Student: A phenylalanine, the only aromatic residue at this site, sits on a helix of our target, the 2-amino-4-ketopentanoate thiolase beta subunit from Eubacteriales. How does our 64-residue minibinder meet it?

The target sequence is: MDRYVLVKQGEVFYITELLAQLEGIERGPAGNTSLTAAFSLAQELDEDKIIVVQETEYTGAGKHINPQLTFARENEIEIKFGNPKDEIAGENLILPQSPELLKCVDVDMNKIRKSYIKNCVLNNKIDDVNNLSNEDIEFLMKETKSSREFVIEVLDNLK

The starting binder is: GPRRIIVIRDDGTVIIFVDGRIYVFRSRDPNYIVINLRLRRFTLTVIIEREGDVLRVYIYIRPN

A model of the two together, with the target as the first chain:
């Protein structure tokens, strides 16, 4: 795994509507996350590069974009046009008007690593946070692909 | 620069975004697909082979 990127809700909605218009085939936003990321990655690559996307067909709930936009408005989410990088989670959804506005946003992996370690403690996958075994520390290092120092620091902050 | 994206679905559908255009291909055999797409300045050949859990994609670009 070379890279994790964030995909904004407005970006996924744009790509979902694009595909629906071109094929007449309904797709849920979750099924288009990989294609949306591909469009974002294309902005960073030279013109001679080709991106291959493996996509599974998805038929789950939320296939239609319009009911999802109505639901967003009912929950006080502002819907506007602009640059999706300016989205504020829980407050708005920003629809791009062109694929050039799709941009890669790298994931803060340390935030994800901290969350994983915390959940392991909360779900009793670690027997005793106050009396840590070397096996528990090595397990967390392997699962998060992080240093012993990072794991110990995160666990110490949970005490 | 122009964006080149090839989308491969499990049902034998292939979507190609190239030169600002979108091309859709549907194959009876999702495990072996050959596409020859003649564009203004070059021909794009895409060969897709699926063997179990492995997907192989071969892409050739030839000037016209």
């Amino acid at each position: 795994m070379d890279r994790y990127v964030l995909v904004k809700q407005g970006e996924v909605f744009y790509i979902t509507e694009l595909l629906a218009q071109l094929e007449g085939i309904e797709r849920g936003p979750a099924g288009n996350t990989s294609l949306t990321a591909a469009f974002s990655l294309a902005q960073e690559l030279d013109e001679d590069k080709i991106i291959v996307v493996q996509e599974t067909e998805y038929t789950g709930a939320g296939k239609h974009i319009n009911p999802q936009l109505t639901f967003a408005r009912e929950n006080e989410i502002e819907i506007k046009f602009g640059n999706p990088k300016d989205e504020i989670a829980g407050e708005n959804l920003i629809l791009p008007q062109s694929p050039e506005l799709l941009k890669c946003v790298d994931v803060d992996m340390n935030k994800i690593r901290k969350s994983y370690i915390k959940n392991c403690v909360l779900n009793n996958k670690i027997d005793d946070v106050n009396n840590l075994s070397n096996e528990d520390i090595e397990f967390l290092m392997k699962e998060t692909k992080s240093s012993r120092e990072f794991v110990i620091e995160v666990l110490d902050n949970l005490k | 620069g122009p964006r080149r994206i090839i989308v491969i679905r499990d049902d034998g559908t292939v979507i190609i975004f190239v030169d600002g255009r979108i091309y859709v291909f549907r194959s009876r055999d999702p495990n072996y697909i050959v596409i020859n797409l003649r564009l203004r300045r070059f021909t794009l050949t895409v060969i897709i082979e699926r063997e179990g859990d492995v997907l192989r994609v071969y892409i050739y670009i030839r000037p016209n």

Tutor: Binder I5 and F17 rest against that residue, target F39, while the binder's first strand makes backbone hydrogen bonds to target I51, V53 and E55. All structures and binding effects here are computed, not measured, and may be mistaken. Each mutant changes the binder and is compared with the parent, the best design so far.

Student: After I8T+R9W+L55I, does the binder hold the target more or less avidly?

Tutor: Far less avidly, the prediction says. In the parent, I8 lies against target V52, R9 forms a salt bridge with target E55, and L55 touches target Q54. The mutant cannot be placed reliably. Losing both a nonpolar contact and a charge pair may hurt, but the changes cannot be judged separately.

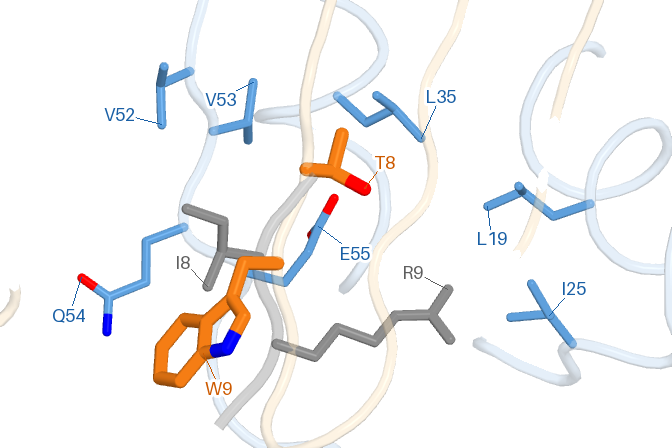
R9W and I8T are shown near target V52, V53 and E55, with old side chains gray, new ones orange and target residues blue. Throughout, dashed lines are the polar contacts of just the one model drawn; the description keeps to bonds found in a majority of the models.

Student: Is it true that R4I+V54R would leave binding unaffected?

Tutor: No, predicted binding drops sharply. Binder R4 lies along target D48 and I50, whereas binder V54 has no lasting contact. No dependable complex emerges for the mutant. Isoleucine may suit the acidic neighborhood less well than arginine, or the new charge at 54 may disturb the binder's fold.

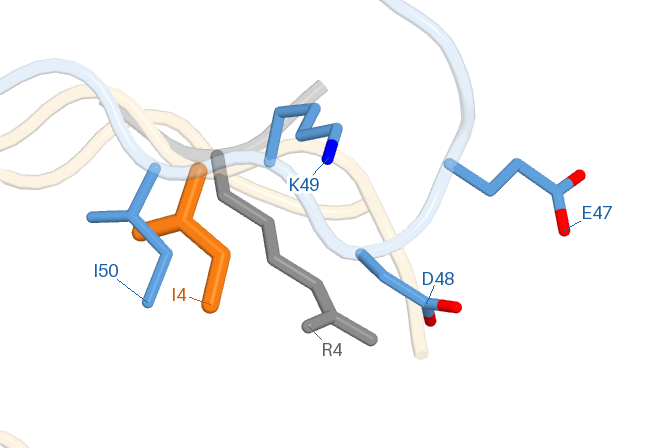
R4I is shown beside target E47, D48, K49 and I50.

Student: Rank R3Q+I6F+V7I against the parent: which binds more strongly?

Tutor: The parent is predicted to. Its R3 hydrogen-bonds to target Q43, I6 touches target I50, and V7 touches target E55. The mutant's placement is uncertain, so crowding by larger side chains along the paired strand is only a possibility.

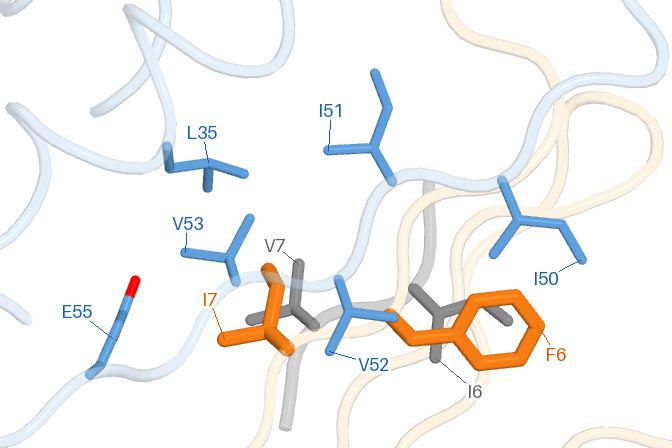
I6F and V7I are shown with target L35, I50, V53 and E55.

Student: Would you tag R3A+I15L as better, worse or a tie?

Tutor: Better, by prediction, so it becomes the parent. Binder R3 touches target A42 and Q43. Alanine gives up the hydrogen bond to Q43 but nestles among target A42, L45, K49 and I51, with backbone hydrogen bonds to A42 and L45. Binder G1 and R4 also gain hydrogen bonds to target E47. A small side chain probably lets the backbone come closer, although binder L15 newly reaches target I25 and may share the credit.

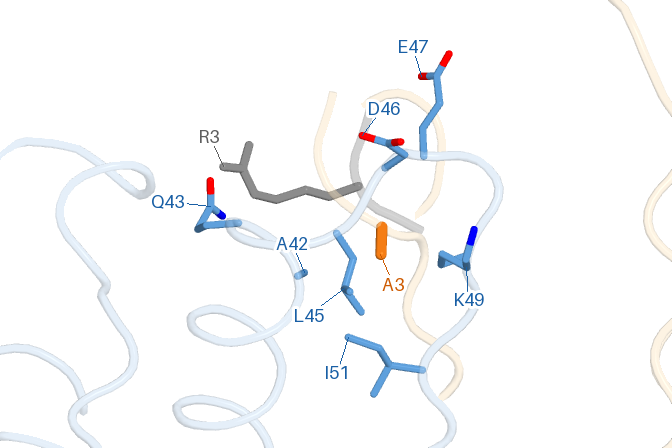
R3A is shown among target A42, Q43, L45, K49 and I51.

Student: Describe what G1Y+A3I+I6W does to predicted affinity.

Tutor: It falls steeply. The parent's G1 bonds to the backbone of target E47, A3 fits beside target A42, and I6 rests on target I50. All three grow, and no trustworthy arrangement results. I suspect this closely fitted stretch lacks room for so much bulk.

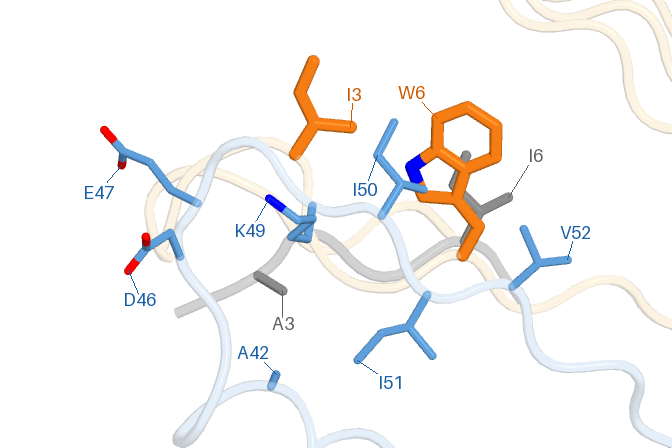
A3I and I6W are laid onto the parent's pose, near target A42, K49, I50 and I51.

Student: With I6V+D10E+D11I, is binding more or less avid?

Tutor: Apparently neither; predicted binding is about the same, and the parent stays. Binder V6 loses isoleucine's contact with target I50 but keeps the backbone bonds to target I51 and V53, which may matter more. Binder position 10 only grazes the target with either acid, and position 11 has no steady contact before or after.

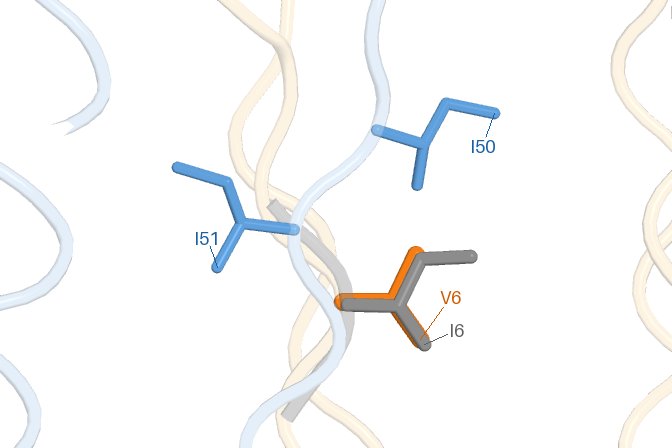
I6V is shown next to target I50 and I51.

Student: Would P2K+I8L+F17M leave binding unaffected?

Tutor: Yes, essentially, in the prediction, so the parent is kept. Binder L8 preserves isoleucine's contact with target V52 and its backbone bonds. Binder K2 trades proline's packing on target A42 and Q43 for a backbone bond to A42 and contact with target D46. Binder M17 keeps target L35 but loses L19 and F39. Either these differences are minor or they offset each other.

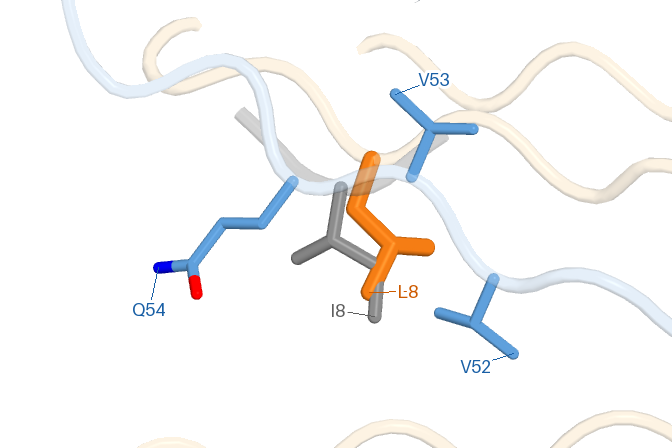
I8L is shown alongside target V52, V53 and Q54.

Student: Which binds more strongly, A3E+R4L or the parent?

Tutor: The parent, by a wide computed margin. Its A3 occupies a largely nonpolar niche, and its R4 hydrogen-bonds to the backbone of target E47. The mutant has no convincing placement. Glutamate may be too big and too charged for the niche, and both changes make the binder more negative near target D46, E47 and D48.

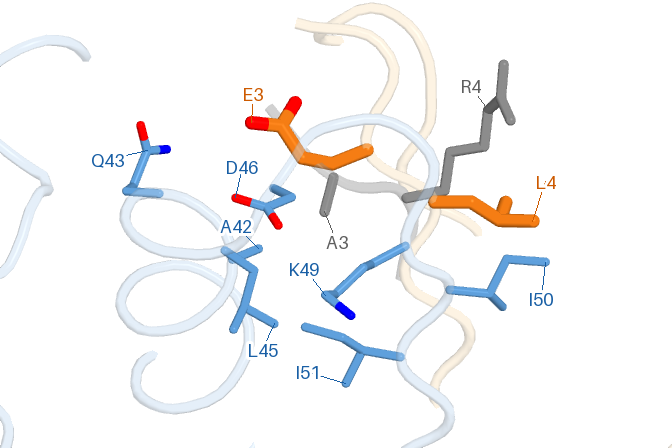
A3E and R4L are shown with target A42, L45, D46, K49 and I50.

Student: Is D10N+I22N better, worse or a tie?

Tutor: Better, as modelled, and both changes carry forward. Binder position 10 only brushes target E55 and T56, and now E57, but asparagine removes a negative charge near those glutamates, plausibly easing repulsion. Binder N22 keeps isoleucine's contact with target L22 and releases target E23, which gains a salt bridge to binder R9. Binder V7 picks up target L35, while binder L15 and F17 lose some packing. Either change could be responsible.

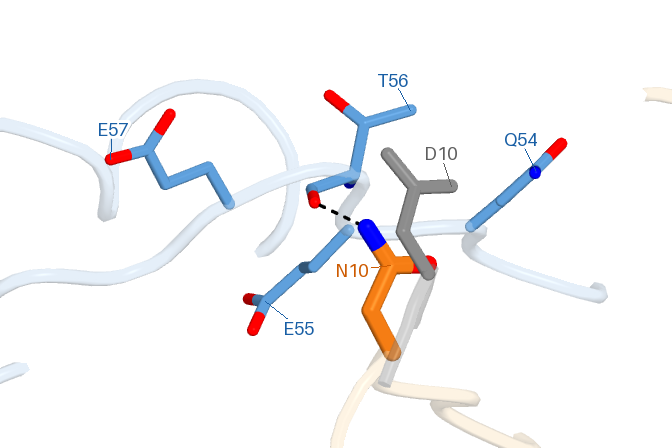
D10N is shown near target Q54, E55, T56 and E57.

Student: How does predicted affinity respond to A3R+N10D?

Tutor: It falls. Binder R3 leans on target F39, giving up alanine's niche and its backbone bonds to target A42 and L45. Binder R4 also loses its backbone bond to target K49. Meanwhile binder D10, still only skimming the surface, restores a negative charge near target E55. Both reversals fit the earlier explanations, though neither is isolated.

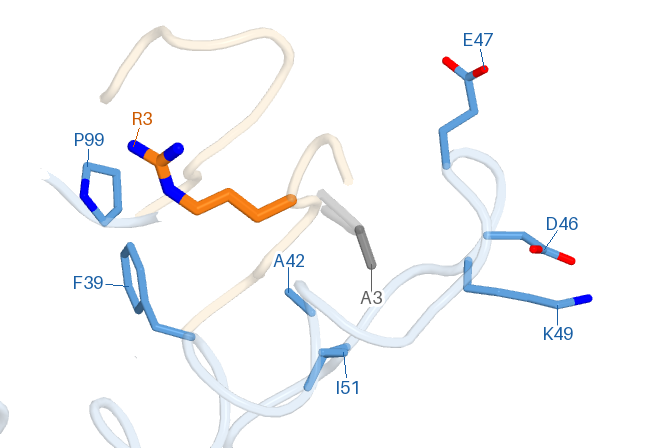
A3R is shown with target F39, A42, K49 and I51.

Student: After R9S+V24P, does the binder bind more or less avidly?

Tutor: Less avidly, going by the prediction. Binder R9 forms salt bridges with target E23 and E55, despite the like charge of target R27 nearby, whereas serine hardly reaches E55. Binder position 24 shifts from target L22 to E23. The lost charge pairs are a likely cost, and proline may also distort the binder's third strand.

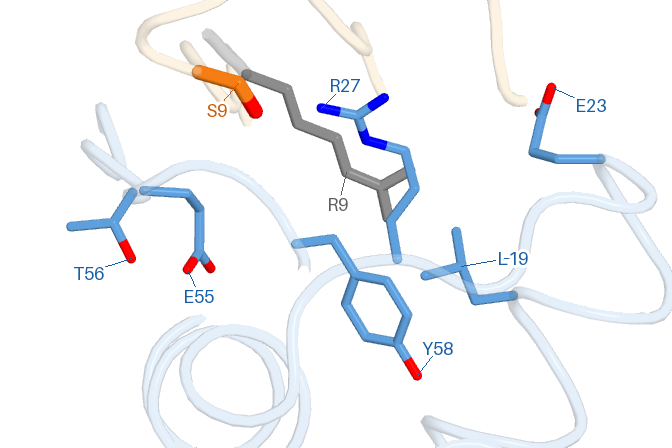
R9S is shown among target E23, R27 and E55.

Student: Is it true that N10D+L15I makes no difference to binding?

Tutor: No, binding is expected to drop. The contacts do not explain it: binder position 15 touches target E23 either way, and binder D10 gains a backbone bond to target E55 and packing on T56, which asparagine only brushes. Repulsion from target E55 and E57 remains a reasonable inference, though the change at 15 could contribute.

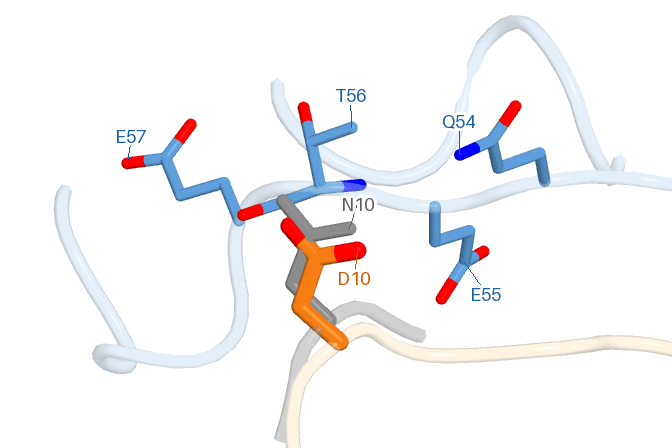
N10D is shown beside target Q54, E55, T56 and E57.

Student: How does V7Q+I59T rank against the parent?

Tutor: The parent has the stronger predicted binding. Binder Q7 still meets target L35 and V53 but loses valine's contact with E55, and binder T59 meets target I50 just as isoleucine does. Both changes put polar groups against nonpolar side chains, probably giving up water without gaining a hydrogen bond in return.

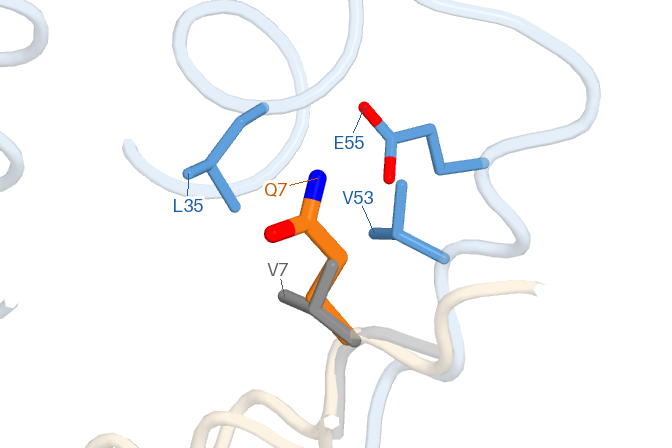
V7Q is shown with target L35, V53 and E55.

Student: Which tag fits N10F+F17P+R50I: better, worse or tie?

Tutor: Worse, and predicted to be far worse. The parent's F17 presses on target L22 and F39, while its N10 and R50 only graze the region around target Q54. The mutant cannot be positioned with confidence. Proline removes an aromatic ring and a backbone hydrogen-bond donor from the second strand, making it my main suspect, but the other changes are not cleared.

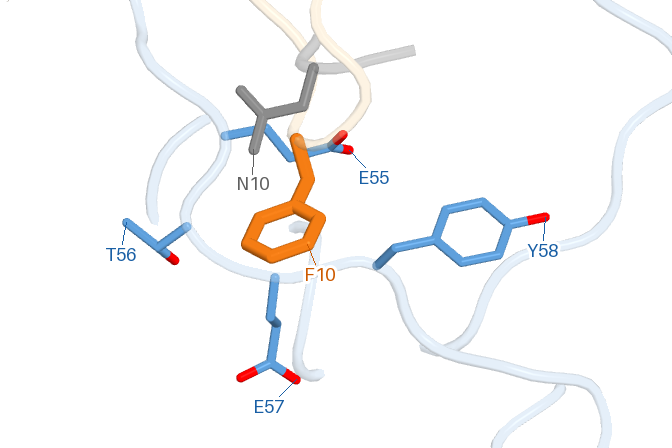
N10F is shown near target E55, T56, E57 and Y58.

Student: Describe the effect of V7Y+R26Y+L39D on predicted affinity.

Tutor: It rises, and this mutant becomes the parent. Binder Y7 keeps valine's contacts with target L35, V53 and E55 and extends to L19. Nearby, binder I5 gains packing on target I51, and the backbone of binder I8 bonds to target Q54. Binder position 26 barely meets the target before or after, and binder position 39 has no steady contact. The ring at 7, spanning the target's strand and helices, is thus the likeliest contributor, though it is not tested alone.

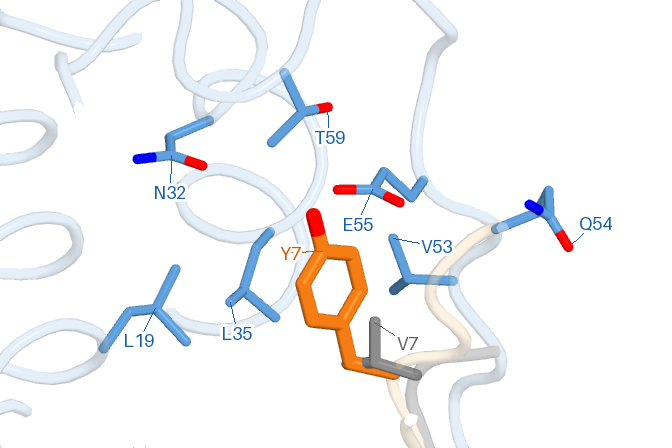
V7Y is shown among target L19, L35, V53 and E55.

Student: Does I8W+N22R bind more or less avidly?

Tutor: Far less avidly, in the prediction. Binder W8 keeps the backbone bonds to target V53 and E55, but its hydrogen bond to target Q54 gives way to packing. Binder N10 also loses a hydrogen bond to Q54, and binder I5 and R9 lose packing on target I51 and E23, respectively. Binder R22 adds target L18 to its contact with target L22. Tryptophan may unsettle the paired strand, and arginine's charge may sit poorly beside leucines.

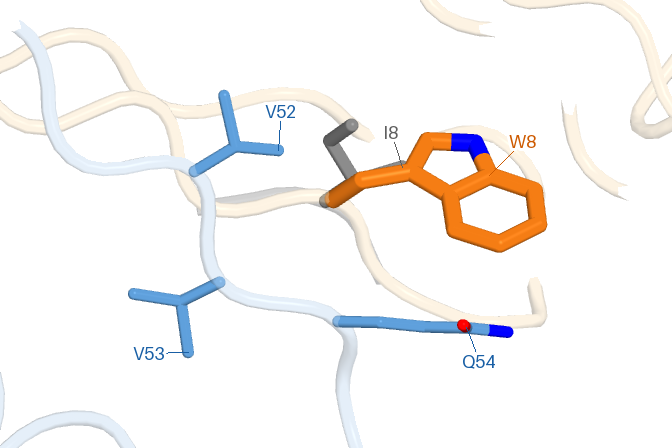
I8W is shown against target V52, V53 and Q54.

Student: Which design comes out best overall?

Tutor: The one carrying R3A+V7Y+D10N+I15L+I22N+R26Y+L39D. It is predicted to bind far better than the start, with a confidently modelled interface.

Its sequence is: GPARIIYIRNDGTVLIFVDGRNYVFYSRDPNYIVINLRDRRFTLTVIIEREGDVLRVYIYIRPN

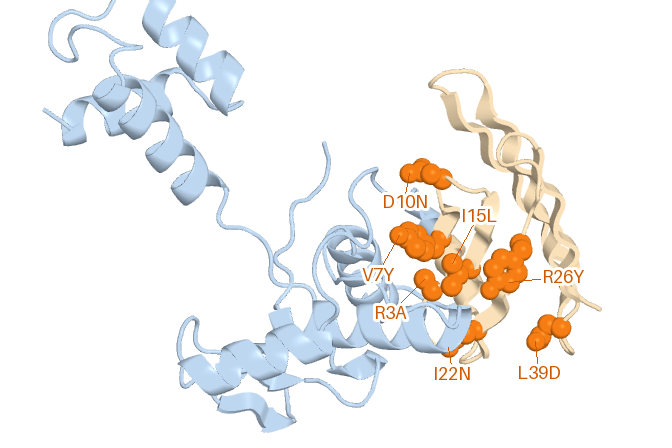
The whole final complex is shown with the target pale blue, the binder pale orange and side chains that differ from the start as orange spheres.

Student: So what does this target want from a binder?

Tutor: The predictions favor a strand whose positions 4, 6 and 8 pair with the target's backbone from K49 to E55. Since the changes come in groups, side-chain preferences are inferences. On the binder, they point to a small residue at 3, arginine at 4 near the acidic loop, and moderate aliphatic residues at 6 and 8. They also favor tyrosine at 7 reaching target L19, arginine at 9 bridging target E23 and E55, and neutral asparagine over aspartate at 10. Around that strand, nonpolar binder I5 and F17 cover target F39, and binder I59 covers target I50.

The predictions argue against bulk at binder position 3, large aromatics at 6 or 8, glutamine at 7 together with threonine at 59, and prolines within the supporting strands.